The target is the HIRAN domain-containing protein from Gulosibacter macacae.

Target sequence: MLADSRVTRRRKKLDDLQVVDLSGLDTIRQKVKGVSFYLSVNERKHAVANSFMLVRDPRNEYDSNAVGVYSPEGRQVGHVSASRAVILAPEFDRIGADAYRVSGAPPNTEGSVVPFIDLPTAPAIRAFAAAWIAGDASGVAD

Starting binder: NVDEIEEILVDGADDILDALPDALKKEIAKAKSAKEAKELHDELKEEFYKIQKKLIKVLEKILKELRENQ

Folding the sequences together gives this model.
Amino acid sequence: MLADSRVTRRRKKLDDLQVVDLSGLDTIRQKVKGVSFYLSVNERKHAVANSFMLVRDPRNEYDSNAVGVYSPEGRQVGHVSASRAVILAPEFDRIGADAYRVSGAPPNTEGSVVPFIDLPTAPAIRAFAAAWIAGDASGVAD
Amino acid sequence: NVDEIEEILVDGADDILDALPDALKKEIAKAKSAKEAKELHDELKEEFYKIQKKLIKVLEKILKELRENQ
């Protein structure tokens, strides 16, 4: 009789998403690509995020390496460049997290009309992924 | 070293991929009608994705050979 708490039904996978924070690695700042397909001009004017989530999109019909860029609220704002994704996608797939947090900057920073993301350098992400796999129970080496 | 060469190749490919959309957007913005702009956008978008796919395949091959030789 007192088991009627299903109204606060647990959001199973959403609350259990594994997010790996990459913001402490050596990075190179890059523009987010394809923003015009996700944000209107007005939305770009009001964008203030300086942190983003990177999410693998392996089923993308144009690019099997695709990495989507999401705001902290979970709204897609673009993609990692296709050339940089060649490096990042395999390493993300070896780590296997649901999302990867990076720092960045909103539009109108440094004269850009699109947001920036701070992407790990190739050596940094490779070292991180290797340490992650090797230290599956022990943590990150950098 | 291999890491530096790889970064140069990735950055070069990114520069190529960036230059095409920006130039195309400028040309589309000069169109005299919304219909003309949309038709041009659709045609150039398809050409861009063809170029991107080809460039990425070449990049992947070059990076693989770079790593296998070192």
């Amino acid at each position: 009789m007192l088991a009627d708490s299903r109204v606060t039904r647990r959001r199973k996978k959403l609350d259990d998403l594994q997010v790996v924070d990459l913001s402490g690695l050596d990075t190179i700042r890059q523009k987010v690509k394809g923003v015009s397909f996700y944000l209107s001009v007005n939305e770009r004017k009001h964008a203030v995020a300086n942190s983003f989530m990177l999410v693998r999109d392996p089923r993308n019909e144009y690019d099997s390496n695709a990495v989507g860029v999401y705001s902290p609220e979970g709204r897609q704002v673009g993609h990692v460049s296709a050339s940089r994704a060649v490096i990042l996608a395999p390493e993300f797939d070896r780590i296997g997290a649901d999302a990867y947090r990076v720092s960045g900057a909103p539009p109108n920073t440094e004269g850009s009309v699109v947001p920036f993301i701070d992407l790990p350098t190739a050596p940094a992400i490779r070292a991180f992924a290797a340490a992650w796999i090797a230290g599956d129970a022990s943590g990150v080496a950098d | 070293n291999v890491d530096e060469i790889e970064e140069i190749l990735v950055d070069g490919a990114d520069d190529i991929l960036d230059a095409l959309p920006d130039a195309l957007k400028k040309e589309i913005a000069k169109a005299k009608s919304a219909k003309e702009a949309k038709e041009l956008h659709d045609e150039l978008k398809e050409e861009f994705y063809k170029i991107q796919k080809k460039l990425i395949k070449v990049l992947e091959k070059i990076l693989k050979e770079l790593r296998e030789n070192q």

All structures and binding effects described here are computed predictions, and none has been measured.

Problem: How does the starting binder, our first parent, respond to Q52K+R67G in its second helix?

Solution: The calculation strongly disfavors this mutant and finds no reliable bound pose. In the parent, Q52 rests against target A82, while R67 sits near the like-charged target R126. Lysine adds charge at a packing site and glycine tends to loosen helices, so either could be responsible.

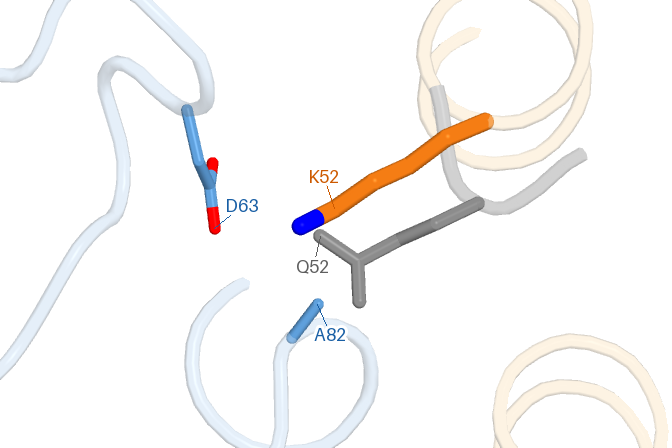
Q52K beside target D63 and A82, with the old side chain gray, the new one orange and target residues blue. Here and below, any dashes link polar atoms that lie close in one sampled model; the description keeps to bonds found in a majority of the models.

Problem: What happens with D14R+L59F, one swap in each helix?

Solution: The pair is heavily disfavored, leaving no dependable model of the complex. Binder D14 forms a salt bridge with target K33 and a hydrogen bond with S81, so arginine probably turns attraction into repulsion. Phenylalanine may also be too bulky where L59 meets target S83 and V86.

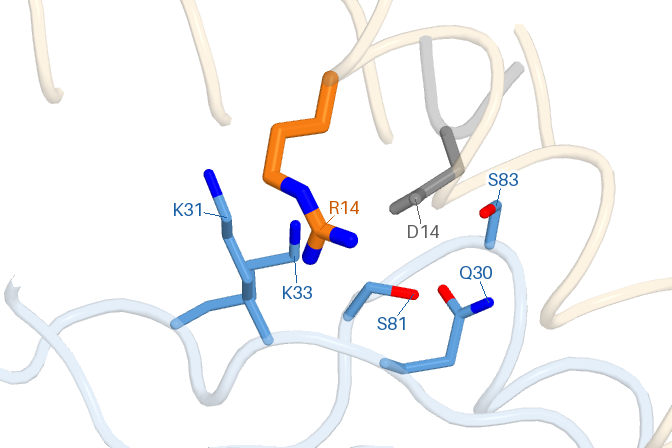
D14R laid onto the parent's pose, near target Q30, K31, K33, S81 and S83.

Problem: Do the second-helix swaps Y49F+K53R make a difference?

Solution: The calculation is essentially indifferent, and the parent stays. Binder F49 lies against target Y62 as the tyrosine did, suggesting that the hydroxyl is dispensable. Position 53 only grazes the target with either side chain. Binder D14 gains a hydrogen bond to target S83, to no evident benefit.

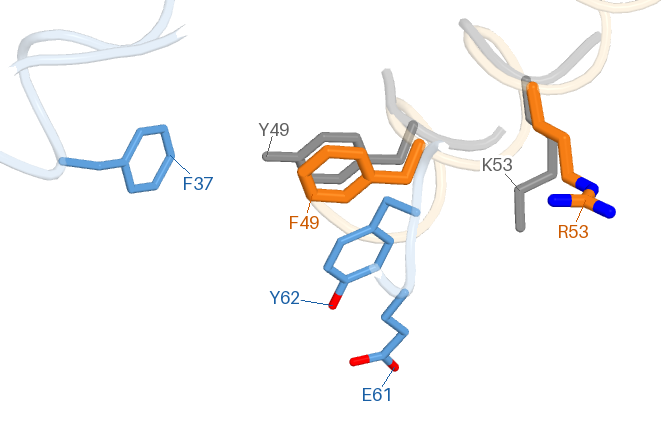
Y49F+K53R with target F37, E61 and Y62.

Problem: How does the first helix take D3W+L17H?

Solution: This mutant is strongly disfavored and cannot be placed confidently on the target. The parent's D3 packs against target P123, and its L17 just brushes A82. Tryptophan may crowd the former site, or the more polar histidine may disturb the binder's own packing.

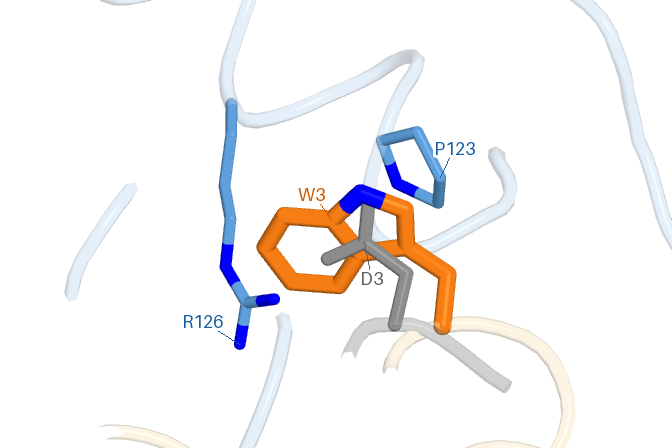
D3W near target P123 and R126.

Problem: What about V10N in the first helix with H41F in the second?

Solution: The calculation disfavors it by a wide margin, with no trustworthy pose. Binder V10 nestles against target S83, R84 and I87 and makes a backbone hydrogen bond to S83, whereas H41 hardly reaches target F37. Putting polar asparagine in valine's snug site is the likelier problem, though the swaps are not separated.

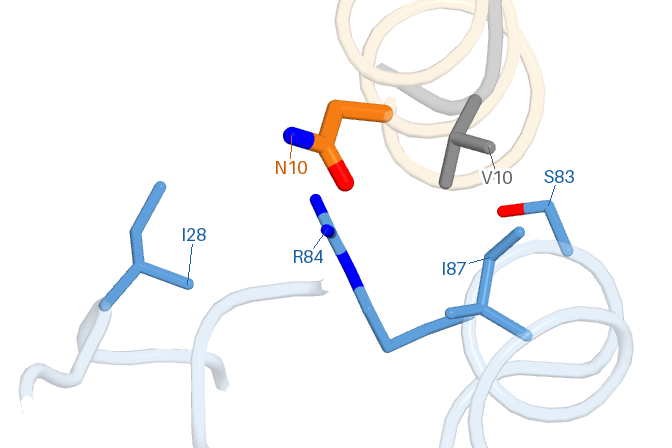
V10N superimposed on the parent's pose, among target I28, S83, R84 and I87.

Problem: What comes of E7W+R67Y, an aromatic ring on each helix?

Solution: Predicted binding is strongly disfavored, and no convincing pose emerges. Tryptophan cannot reproduce the salt bridge from binder E7 to target R84. Tyrosine removes a positive charge near target R126, but any relief is evidently not enough.

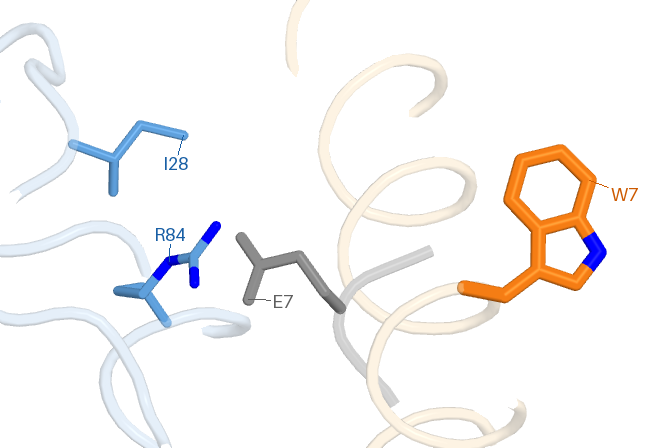
E7W laid onto the parent's pose, beside target I28 and R84.

Problem: Where does Y49H+L63M, both in the second helix, leave the design?

Solution: It is plainly disfavored. Binder H49 still touches target Y62, and M63 now packs against V86, which the leucine only skimmed. Binder D3 gains a salt bridge to target R126, while E6 loses contact with I87. That loss or histidine's smaller, more polar ring may matter, but the contacts give no clear answer.

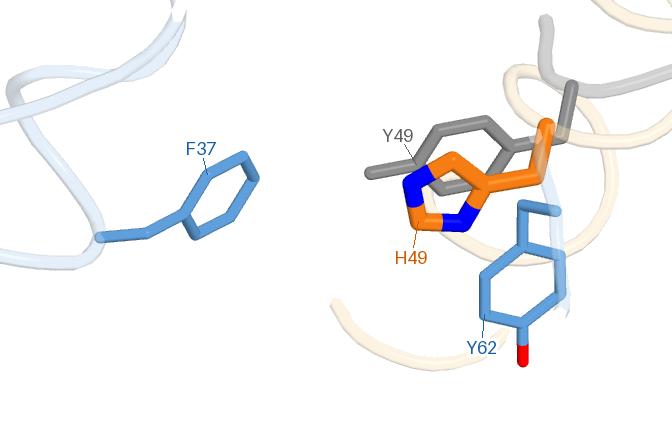
Y49H next to target F37 and Y62.

Problem: What is the effect of D15N in the first helix and F48Y in the second?

Solution: The calculation favors this mutant, which becomes the parent. Neither position touches the target consistently, before or after, so contacts do not explain the gain. Removing a negative charge and adding a hydroxyl might act through the binder's own structure.

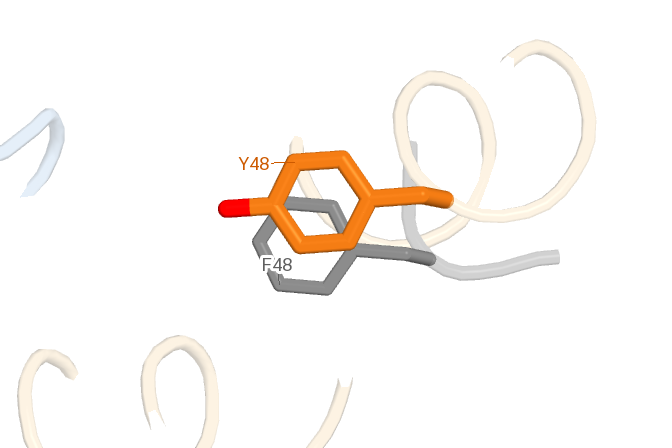
F48Y, with no target residue close enough to draw.

Problem: How does D11Q+D22A, both in the first helix, compare with this parent?

Solution: It is favored, and both swaps are carried forward. Binder position 11 trades a salt bridge with target R84 for a hydrogen bond, position 22 stays clear of the target, and binder E46 loses a hydrogen bond to target Y62. These changes hardly explain a gain. Glutamine and alanine both suit helices better than aspartate, which may help.

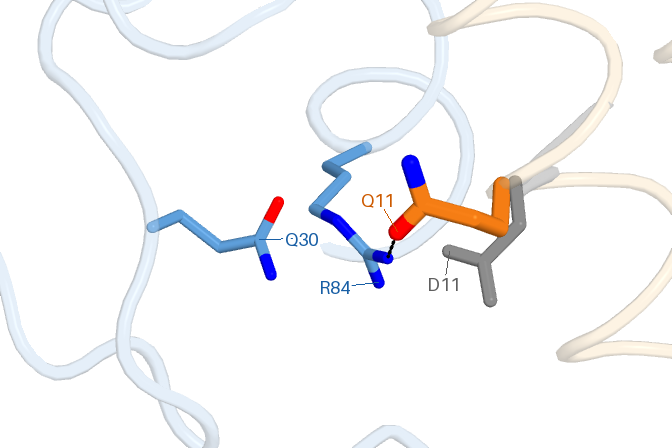
D11Q with target Q30 and R84.

Problem: What does E7K+D18L do in the first helix?

Solution: The calculation comes down heavily against it. Binder K7 loses the salt bridge to target R84, and L18 only brushes K33, which the aspartate had paired with. Binder D3 also leaves target P123, although D14 gains a hydrogen bond to S83. Stripping acids from opposite these basic residues is the probable cost.

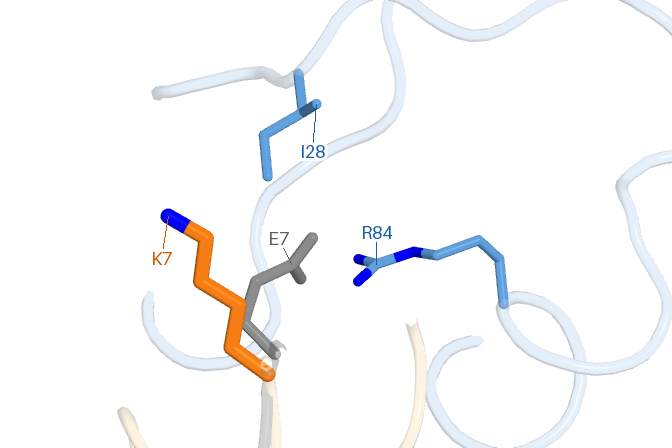
E7K near target I28 and R84.

Problem: How does E7Q+I56E fare, with one swap per helix?

Solution: It is strongly disfavored. Binder Q7 gives up target R84 and merely grazes I28. Binder E56 keeps isoleucine's contacts with target A82 and V86, but loses S83 and brings its charge near the acidic D63. Binder D14 swaps its bridge to target K33 for a hydrogen bond to S83, and L63 gains packing on I87. Poorer charge matching likely outweighs the additions.

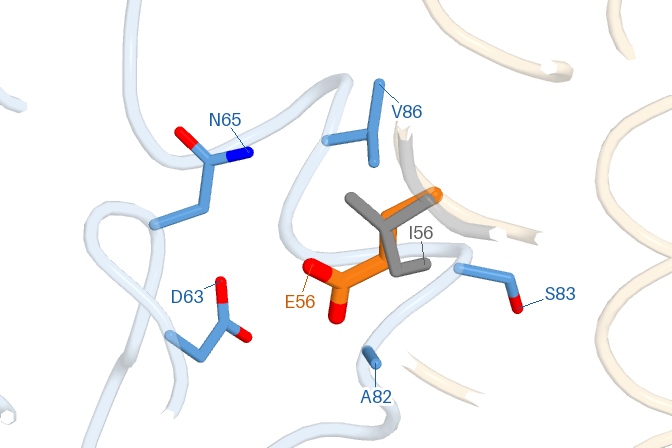
I56E among target D63, N65, A82, S83 and V86.

Problem: What follows from A13V+P21L in the first helix?

Solution: This mutant is favored by the calculation and takes over as parent. Alanine 13 scarcely reached target S83, and the larger valine packs against it, although binder D14 loses a backbone hydrogen bond to that serine. Position 21 has no lasting target contact either way, but replacing proline may steady the helix. Either swap could supply the gain.

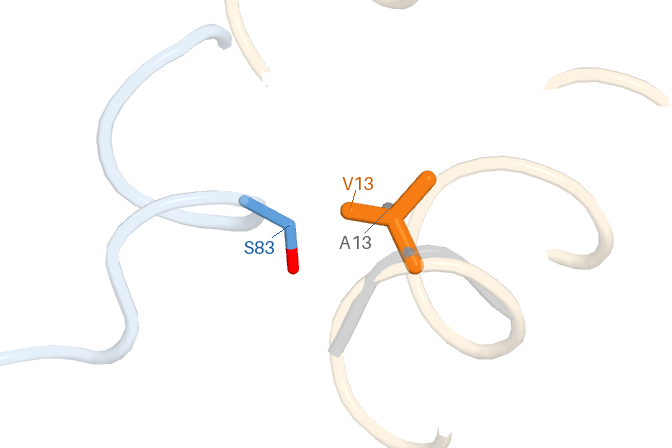
A13V beside target S83.

Problem: What does the calculation make of V10E+D18Q, also in the first helix?

Solution: It disfavors the pair sharply. Binder E10 keeps valine's contacts and adds hydrogen bonds to target S83 and the R84 backbone, plus a salt bridge to R84. Binder L59 also gains packing on target V86. However, Q18 loses the bridge to target K33, and binder Q11 and D14 lose their hydrogen bonds to R84 and S81, respectively. The new bonds may not repay these losses and the cost of partly burying a charge.

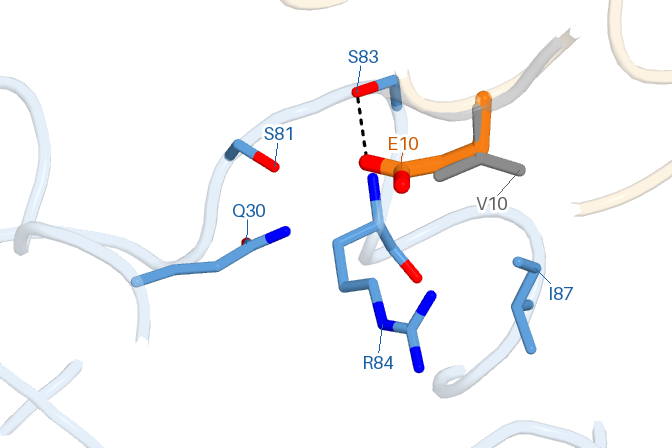
V10E amid target Q30, S81, S83, R84 and I87.

Problem: How do E7L in the first helix and L59P in the second play out?

Solution: They are strongly disfavored, and the model settles on no reliable pose. Leucine cannot maintain binder E7's bridge to target R84. Proline replaces a side chain that packs on target S83 and probably distorts the helix too.

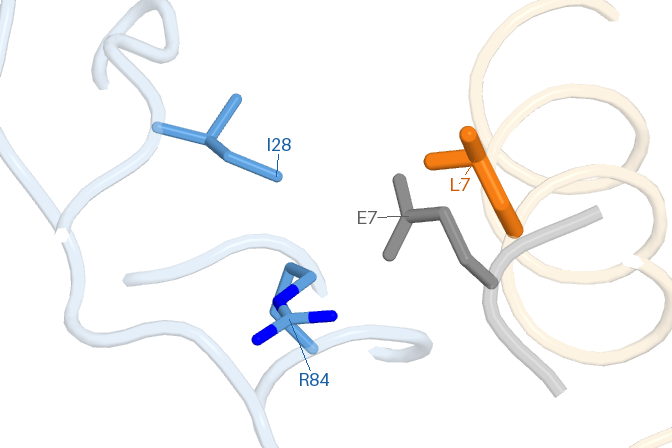
E7L near target I28 and R84.

Problem: Does Q11T+R67L, one swap in each helix, shift the prediction?

Solution: It is neither favored nor disfavored, so the parent is kept. Binder L67 packs against target R126, replacing a like-charge encounter. Meanwhile, T11 loses glutamine's hydrogen bond to target R84, and binder D14 loses its bond to S81. The effects may cancel, or each may be small.

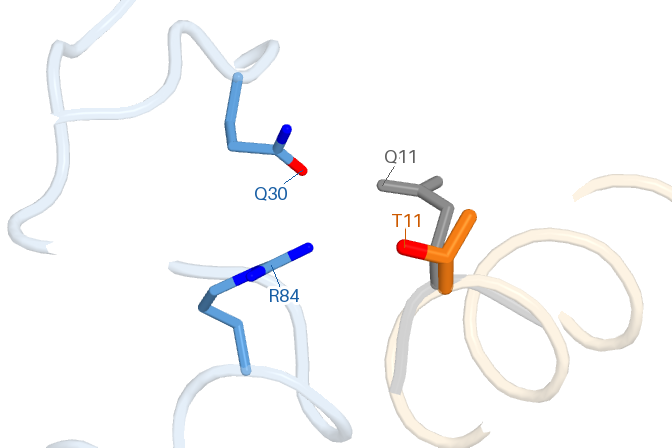
Q11T with target Q30 and R84.

Problem: What is the result of Y49M+L59N in the second helix?

Solution: The calculation disfavors it by a large margin. Binder M49 still packs against target Y62, though without a ring, while N59 loses leucine's contact with S83. Shortening that hydrophobic side chain and making it polar is a plausible cause, but methionine may contribute.

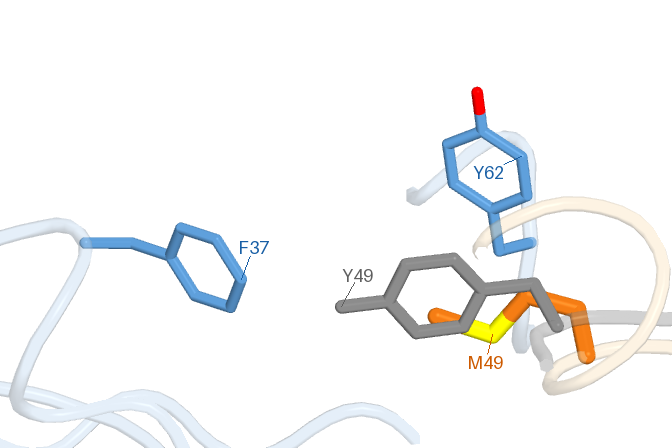
Y49M beside target F37 and Y62.

The best design overall carries D15N+F48Y, D11Q+D22A and A13V+P21L. The calculation strongly favors it over the start and models its interface with confidence.

Final binder: NVDEIEEILVQGVDNILDALLAALKKEIAKAKSAKEAKELHDELKEEYYKIQKKLIKVLEKILKELRENQ

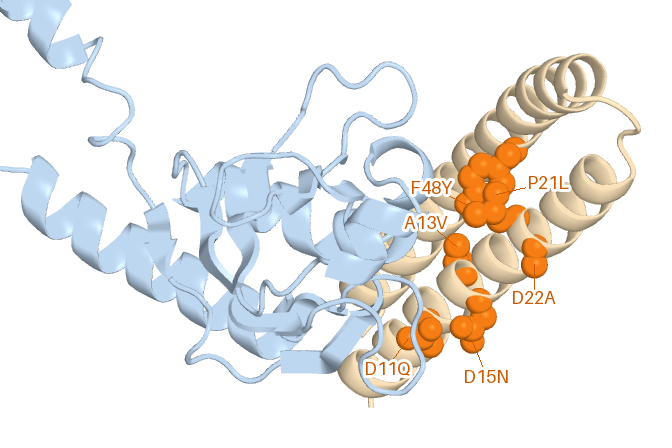
The final complex, with the target pale blue, the binder pale orange and side chains that differ from the start as orange spheres.

The predictions favor a binder that covers the target helix bearing A82, S83, V86 and I87 with aliphatic side chains, here V10, V13, I56 and L59. Around that patch, they favor acids facing the target's basic residues: binder E6 opposite R126, E7 opposite R84, and D14 and D18 opposite K33. Neutral glutamine serves at binder position 11, and tyrosine or phenylalanine at 49 suits target Y62. Binder H41 and K45 against target F37, Q52 against A82, and E60 bonded to N65 complete the modelled interface.

Because swaps come in pairs, individual preferences remain inferences. Still, the predictions argue against removing the acid at binder position 7, 14 or 18, putting polar side chains at 10, 56 or 59, and placing phenylalanine or proline at 59. They also reward some changes away from the target, whereas extra hydrogen bonds alone do not ensure better predicted binding.